Client: The site on cytochrome c556 mixes greasy side chains with many lysines, so a binder has to cover nonpolar surface without stranding charges. My starting point is a 68-residue minibinder.

Target: MKLSRILLTIALTSAVAFTATAHGDKKDKSPEGQAAKYRHNVFGMIGYHFGPMGDMIKGKSDYNKDTFSKNADALASLAVLAQNGFEVEGTVKGSRAKKKIWEEKDKFDAGIKMFADNTAALATQAKSGDMAAIKPAFLKVADDCKQCHKSYRAKKK

Starting binder: KKKKSVADLTDAEFNVLLDVQMYAGDDEDDAEELLKQIKNPKQRKIIEKYLKDDDLDELISDLASLFD

In silico complex, binder last:
């Protein structure tokens, strides 16, 4: 099953293969492969916005209310979009998503909805600029990330 | 004893807590690297306990109470 998908991907990209630098990065056109790519991209964007917010809270970069709030708004939107990446069942080679996601889908869906709700709450607090409210809201989002990773993300290989 | 909350943490203690939450959970090597970055041995013991029992409320309370 994976071999036929890999072979099809190779045939579609043969003219450009020599310039590619990403090892193991095959274009998988299957529904499972496209969902895995969607998940990779959306969580990459989540990290891009989440990291700088953490740096501001820790004093590693200058805090700016408008910049922090823009990142919080983007994070909340991406958290809603992230739910879409788990509609297709199954995992593919290179995906860190565990099968446990679909074995306990109701529990997983509740967790990713909580992540979306908590990022929305953080975006609301970010508009106030009140660090006494922002810090606990940010920590709650960070805990959501950690708990999901522990339960549903395979360890690095 | 009364449990402490995020509001009871100093900025430095909150930053340690946030490092734990943003860094921990990928694998054993990541946990070891996190612990190396924690210079205070009493904080390191508190974090080691949290990595075993996953009790966030207790982690917060222990960090907030360490120097009180």
């Amino acid at each position: 099953m994976k071999l036929s998908r890999i072979l099809l991907t190779i045939a579609l990209t043969s003219a450009v293969a020599f310039t590619a630098t990403a090892h193991g990065d095959k274009k998988d056109k299957s529904p499972e492969g496209q969902a895995a790519k969607y998940r990779h991209n959306v969580f990459g964007m989540i990290g891009y916005h989440f990291g700088p917010m953490g740096d501001m809270i820790k004093g590693k970069s200058d805090y700016n209310k408008d910049t922090f709030s823009k990142n919080a708004d983007a994070l909340a939107s991406l958290a809603v979009l992230a739910q879409n990446g788990f509609e297709v069942e199954g995992t593919v080679k290179g995906s860190r998503a565990k099968k446990k996601i679909w074995e306990e889908k109701d529990k997983f869906d509740a967790g990713i909805k909580m992540f979306a709700d908590n990022t929305a709450a953080l975006a609301t607090q970010a508009k106030s600029g009140d660090m006494a409210a922002i810090k606990p809201a940010f920590l709650k989002v960070a805990d959501d990330c950690k708990q999901c990773h522990k339960s549903y993300r395979a360890k690095k290989k | 004893k009364k449990k402490k909350s995020v509001a009871d943490l100093t900025d430095a203690e909150f930053n340690v807590l946030l490092d734990v939450q943003m860094y921990a959970g990928d694998d054993e090597d990541d946990a070891e690297e996190l612990l190396k970055q924690i210079k205070n041995p009493k904080q390191r013991k508190i974090i080691e306990k949290y990595l075993k029992d996953d009790d966030l409320d207790e982690l917060i309370s222990d960090l907030a109470s360490l120097f009180d």

Consultant: The structures and outcomes I describe are computed predictions, plausible but not confirmed by measurement. Each design mutates the parent sequence, meaning the best binder so far, and is compared with it.

Client: Imagine the binder with Q21M/D26Y/D27E/Y50F. How would its affinity compare?

Consultant: Predicted affinity is much lower, with no reliable bound arrangement. The mutations remove the groups through which binder Gln21 and Tyr50 hydrogen-bond to target Asp143 and Lys146, which may contribute.

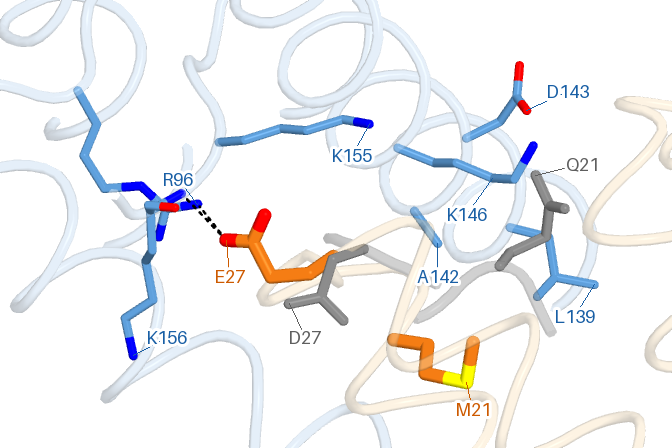
D27E and Q21M near target Leu139, Asp143 and Lys156, with old side chains gray, new ones orange and target residues blue. Here and below, any dashes link polar atoms that lie close in one sampled model; only those that persist from model to model count as bonds in the text.

Client: Is there any binding benefit from L18F?

Consultant: None, it's a large predicted liability. The ring keeps leucine's contacts with target Lys58 and Phe138 and adds Gly54, but binder Asn15 loses target Lys58, and binder Met22 loses target Gly54. In these surroundings, the extra bulk may displace its neighbours.

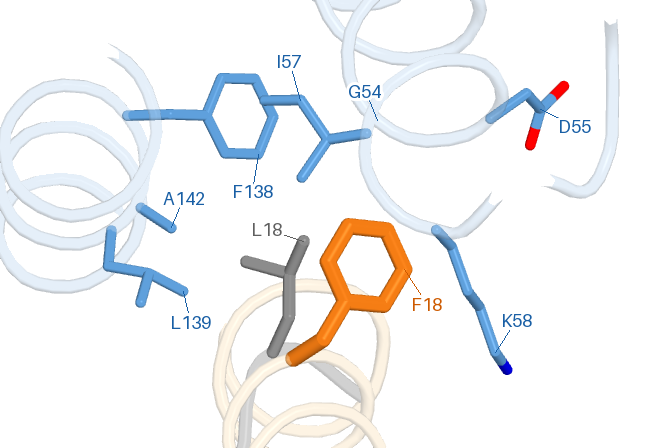
L18F beside target Gly54, Lys58 and Phe138.

Client: Could D11Q/F14H/L17I/D26N give a tighter hold?

Consultant: No, the modelled hold is looser. Binder Gln11 has hydrogen bonds in place of a salt bridge to target Lys135, and binder His14 reaches target Leu139 but leaves Ile57. The new polar bonds may not repay the lost charge pairing.

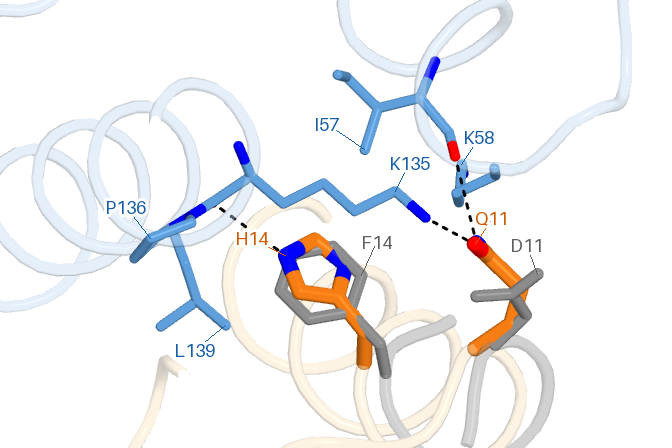
F14H and D11Q with target Ile57, Lys135 and Leu139.

Client: Does F14Y/N15E/D26S/I60W reduce affinity?

Consultant: Yes, predicted affinity falls sharply, and no convincing complex emerges. Binder Asn15 hydrogen-bonds to the backbone of target Lys58, and glutamate cannot donate such a bond, though any of the mutations could be responsible.

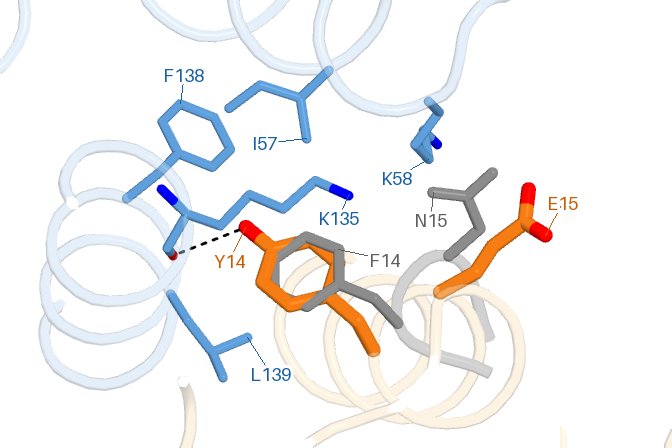
F14Y and N15E near target Ile57, Lys58 and Lys135.

Client: Does F14Y/L18F/Q21I/L56Y help or hurt?

Consultant: It's predicted to help, and this becomes the parent sequence. Binder Phe18 now reaches target Phe50, Leu139 and Ala142 as well as Lys58 and Phe138. Binder Ile21 gives up a hydrogen bond but lies against target Ala142, Asp143 and Lys146. Binder Tyr14 hydrogen-bonds to the backbone of target Lys135, and binder Tyr56 to target Asp143 and Lys146. Since L18F alone hurts, the ring's fit probably depends on the accompanying mutations.

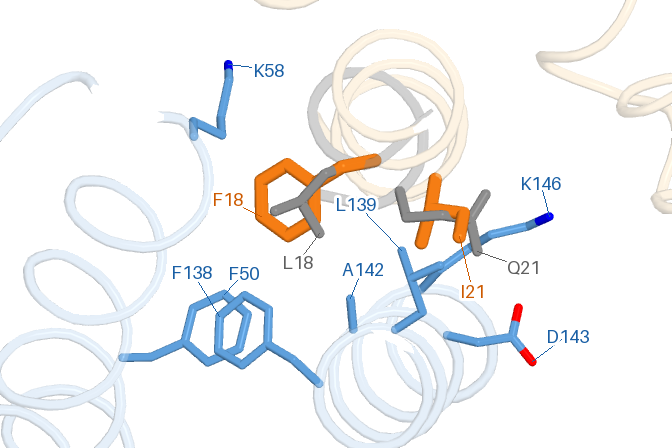
L18F and Q21I among target Phe50, Phe138, Ala142 and Lys146.

Client: Suppose the only change is D19A. How does affinity compare?

Consultant: It's expected to be far lower. Binder Asp19 forms a salt bridge with target Lys58, whereas alanine makes no lasting contact. With nothing else mutated, this is good evidence that the charge pair matters.

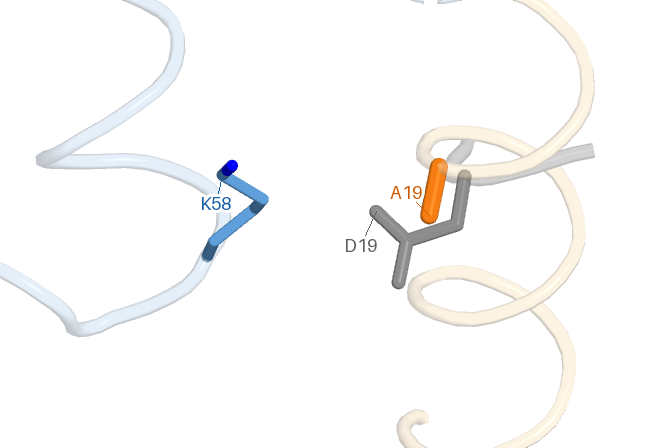
D19A opposite target Lys58.

Client: Does D30E bring any benefit?

Consultant: Yes, a predicted benefit, so it's carried forward. Binder residue 30 loses its salt bridge to target Lys156 and only grazes target Ile10, which doesn't explain the gain. The effect may be indirect: binder Met22, Tyr50 and Asp54 gain contacts with target Cys145, Lys146 and Lys150, respectively.

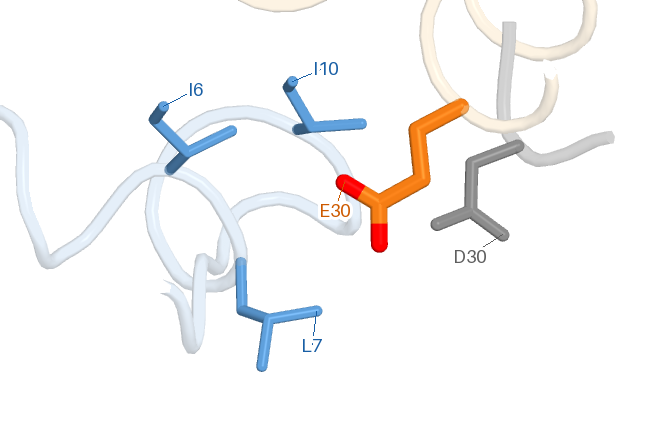
D30E near target Ile6, Leu7 and Ile10, with the old binder laid onto the new pose.

Client: Could A24D/G25Q/D26Q/D54N tighten the hold?

Consultant: No, a looser hold is predicted. Binder Asp26 loses its salt bridge to target Arg153, and binder Asp54 its bridges to target Lys146 and Lys150. The new Asp24 pairs with those lysines, but the binder shifts, suggesting that an acid's placement matters along with its charge.

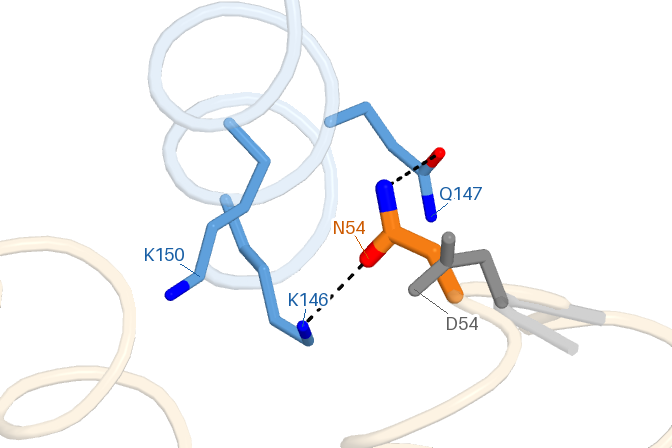
D54N with target Lys146, Gln147 and Lys150.

Client: Does K3R lower affinity?

Consultant: No, computed affinity seems steady, and the parent sequence stays. Neither lysine nor arginine at this binder loop position keeps in contact with the target.

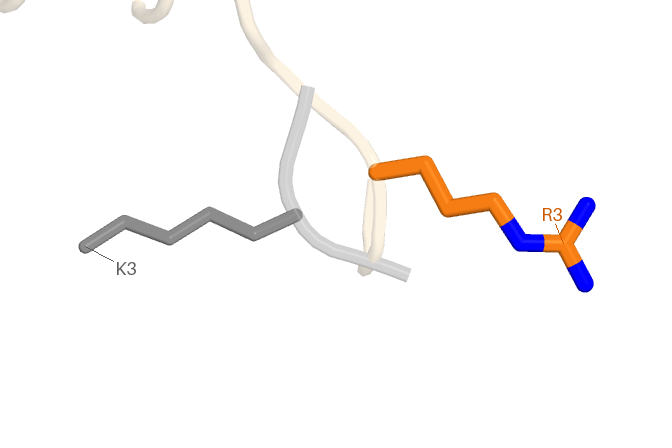
K3R, with no target residue close enough to draw.

Client: Is N15H/F18Q/Y23S/Y50H a help or a hindrance?

Consultant: A major hindrance to predicted binding. Binder Gln18 hydrogen-bonds to the backbone of target Gly54 but loses the ring's contacts with target Phe50, Leu139 and Ala142. Binder Met22 also loses packing. A polar amide probably suits this greasy patch poorly, though it isn't tested alone.

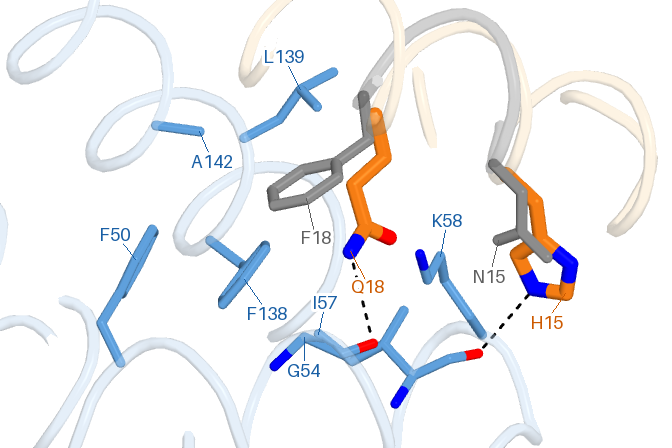
F18Q and N15H near target Phe50, Gly54, Lys58 and Phe138.

Client: Picture the parent sequence with V6F/L17T/D19S/E28D. Where would its affinity stand?

Consultant: Far lower, by prediction. Binder Phe6 adds contact with target Lys140, but the binder shifts, and both its Asp19 salt bridge and its Asn15 contacts with target Lys58 disappear. That echoes D19A.

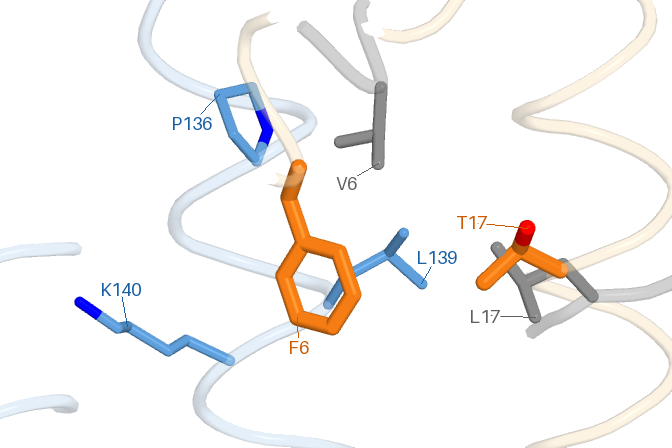
V6F and L17T beside target Pro136, Leu139 and Lys140.

Client: Is anything gained from F18Y/E28R/L51M/D54H?

Consultant: Nothing, it's a serious modelled liability. The binder moves, its Tyr18 misses target Phe50 and Ala142, and its His54 lacks aspartate's salt bridges to target Lys146 and Lys150. Removing acids while adding arginine probably also suits this positive surface badly.

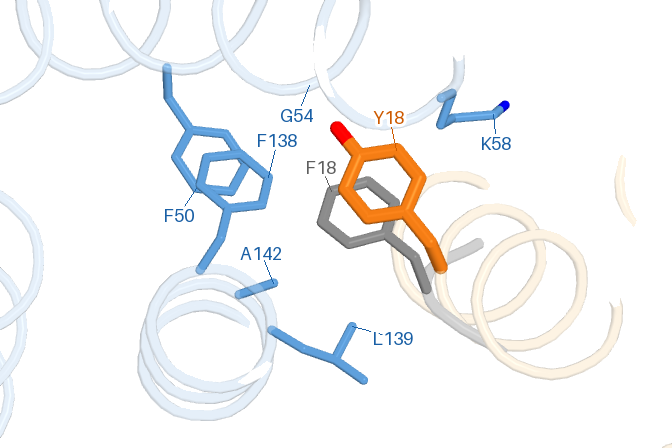
F18Y among target Phe50, Gly54, Phe138 and Ala142.

Client: Might Y14R/N15R/F18V/D54N grip more tightly?

Consultant: No, the expected grip is much looser, and the binder finds no dependable placement. It gives up the rings that cover target Ile57, Phe138 and Leu139, and its new arginines may be repelled by target Lys58 and Lys135.

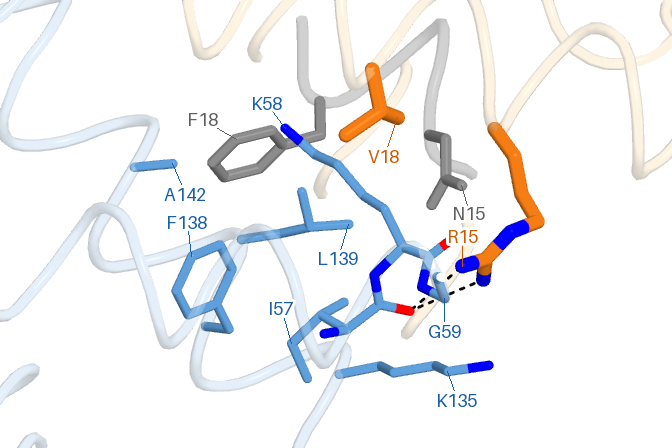
F18V and N15R near target Lys58, Phe138 and Leu139.

Client: Does L17N/D19Q/L34V/D54Y weaken binding?

Consultant: Yes, predicted binding weakens greatly, leaving no trustworthy complex to inspect. In the parent sequence, Leu17 rests on target Leu139, while the two aspartates pair with target Lys58, Lys146 and Lys150. Losing both acids is a plausible cause.

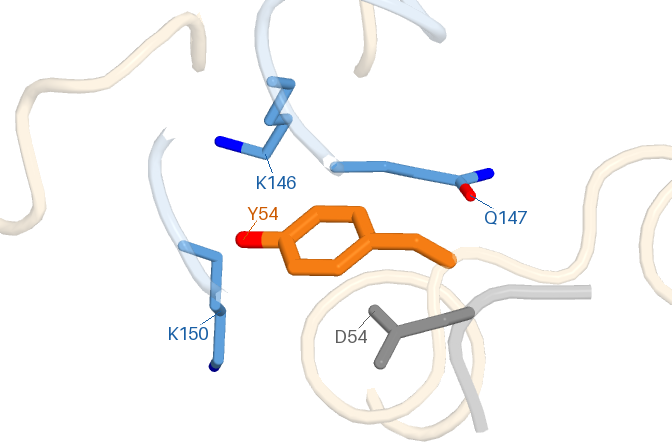
D54Y beside target Lys146, Gln147 and Lys150.

Client: Does S5T/A12S/E28V/I60E help or hurt?

Consultant: It helps in the predictions and becomes the parent sequence. Binder Thr5 and Glu60 only brush the target around Pro136, and binder Ser12 and Val28 make no persistent contact. Binder Tyr56 even loses a hydrogen bond to the backbone of target Lys140, so the contacts leave this gain unexplained.

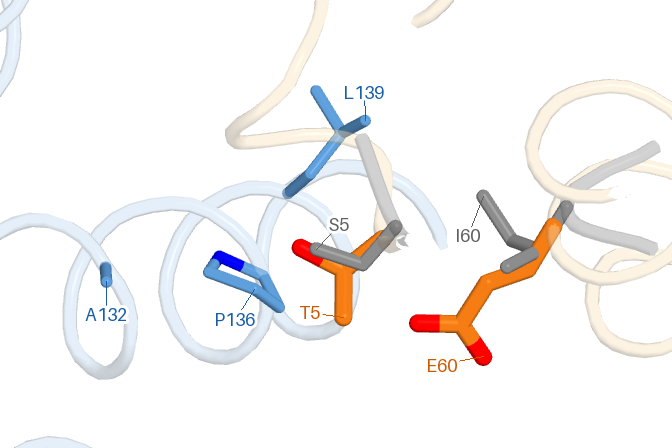
S5T and I60E near target Ala132, Pro136 and Leu139.

Client: How would a version with F18M/D19T/Y50P/D54P compare?

Consultant: Its computed affinity is far lower, with no credible binding position. The binder loses its Phe18 ring, the salt bridges of Asp19 and Asp54, and the Tyr50 hydrogen bonds to target Asp143 and Lys146. Proline at position 50 may also disrupt its third helix.

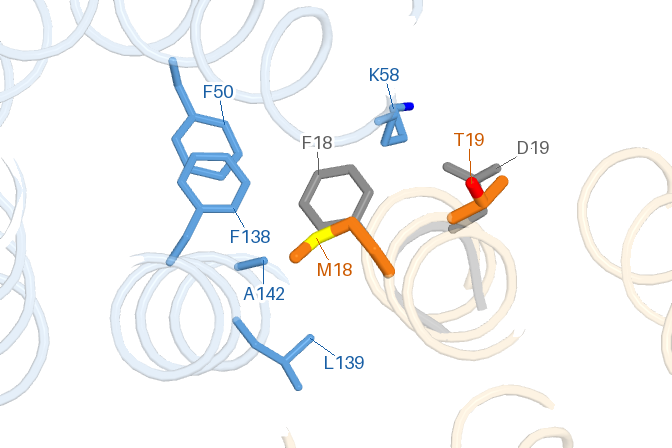
F18M and D19T with target Phe50, Lys58 and Phe138.

Client: Any binding benefit from T10S?

Consultant: No benefit and no harm are predicted, so it isn't kept. Binder residue 10 sits in a loop, and neither small hydroxyl side chain engages the target consistently.

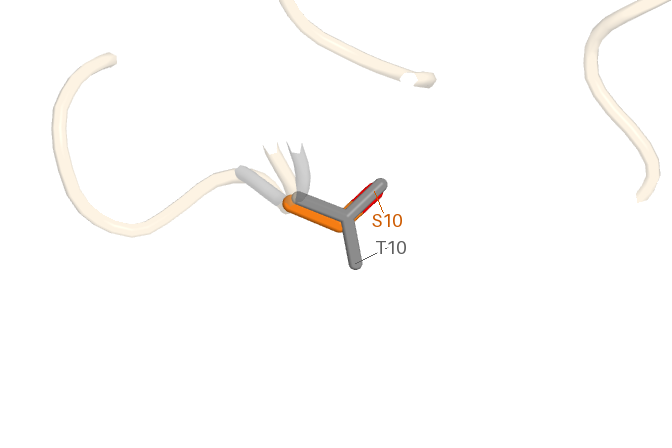
T10S, with no target residue near enough to show.

Client: Could A7V/F18W/Y50L/D54L strengthen the hold?

Consultant: No, the modelled hold is far weaker, and the binder's placement is uncertain. Leucines cannot reproduce the polar bonds that binder Tyr50 and Asp54 make around target Lys146. Tryptophan may also be too large for the space by target Phe138, but these effects can't be separated.

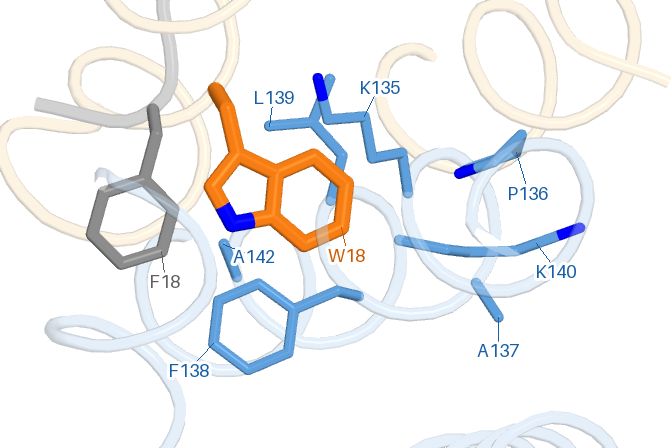
F18W near target Phe138, Leu139 and Ala142, with the variant laid onto the earlier design's pose.

Client: Does A7G/Y23A/D53T/Y56F cost any affinity?

Consultant: No, predicted affinity is about level, and the parent sequence stands. Binder Phe56 lies against target Leu139, Lys140 and Asp143 as tyrosine does, so the hydroxyl seems dispensable here. Binder Gly7 only skims target Ala132, Lys135 and Pro136, where alanine packs, and binder positions 23 and 53 have no stable target contact either way.

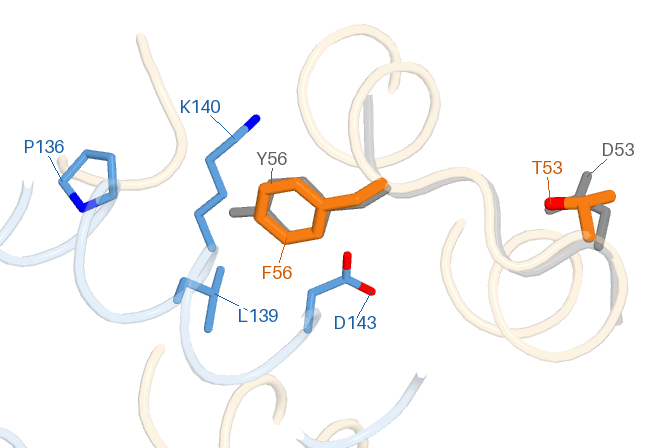
Y56F and D53T with target Leu139, Lys140 and Asp143.

Client: Which design comes out best overall?

Consultant: The one combining F14Y/L18F/Q21I/L56Y, D30E and S5T/A12S/E28V/I60E. It's predicted to bind far better than the starting binder, with a confidently modelled interface.

Final binder: KKKKTVADLTDSEYNVLFDVIMYAGDDVDEAEELLKQIKNPKQRKIIEKYLKDDDYDELESDLASLFD

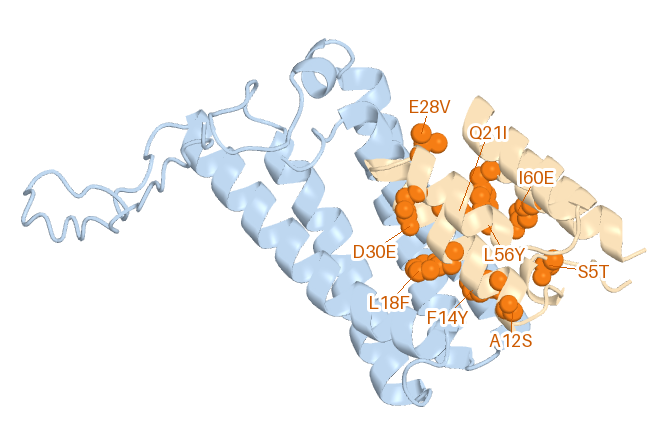
The whole final complex, with the target pale blue, the binder pale orange and side chains that differ from the start as orange spheres.

Client: So what does this target want from a binder?

Consultant: The predictions favor a nonpolar face on the binder's first helix. Its Tyr14, Leu17, Phe18, Ile21 and Met22 cover target Phe50, Ile57, Phe138, Leu139 and Ala142. These side chains are best chosen together, since phenylalanine at binder position 18 hurts when introduced alone but belongs to an improved combination.

Around that patch, they favor well-placed acids: binder Asp11 for target Lys135, Asp19 for target Lys58, Asp26 for target Arg96 and Arg153, and Asp54 for target Lys146 and Lys150. Of these, only Asp19 is tested alone. Binder Tyr50 supplies hydrogen bonds to target Asp143 and Lys146, while either tyrosine or phenylalanine seems to serve at binder position 56.

The predictions argue against neutralizing those acids or adding positive charge opposite the target's lysines. Every design that replaces binder Phe18 or Tyr50 also fares much worse, although always alongside other mutations. Peripheral positions appear more tolerant, and some changes there improve predicted binding for reasons their own contacts don't reveal.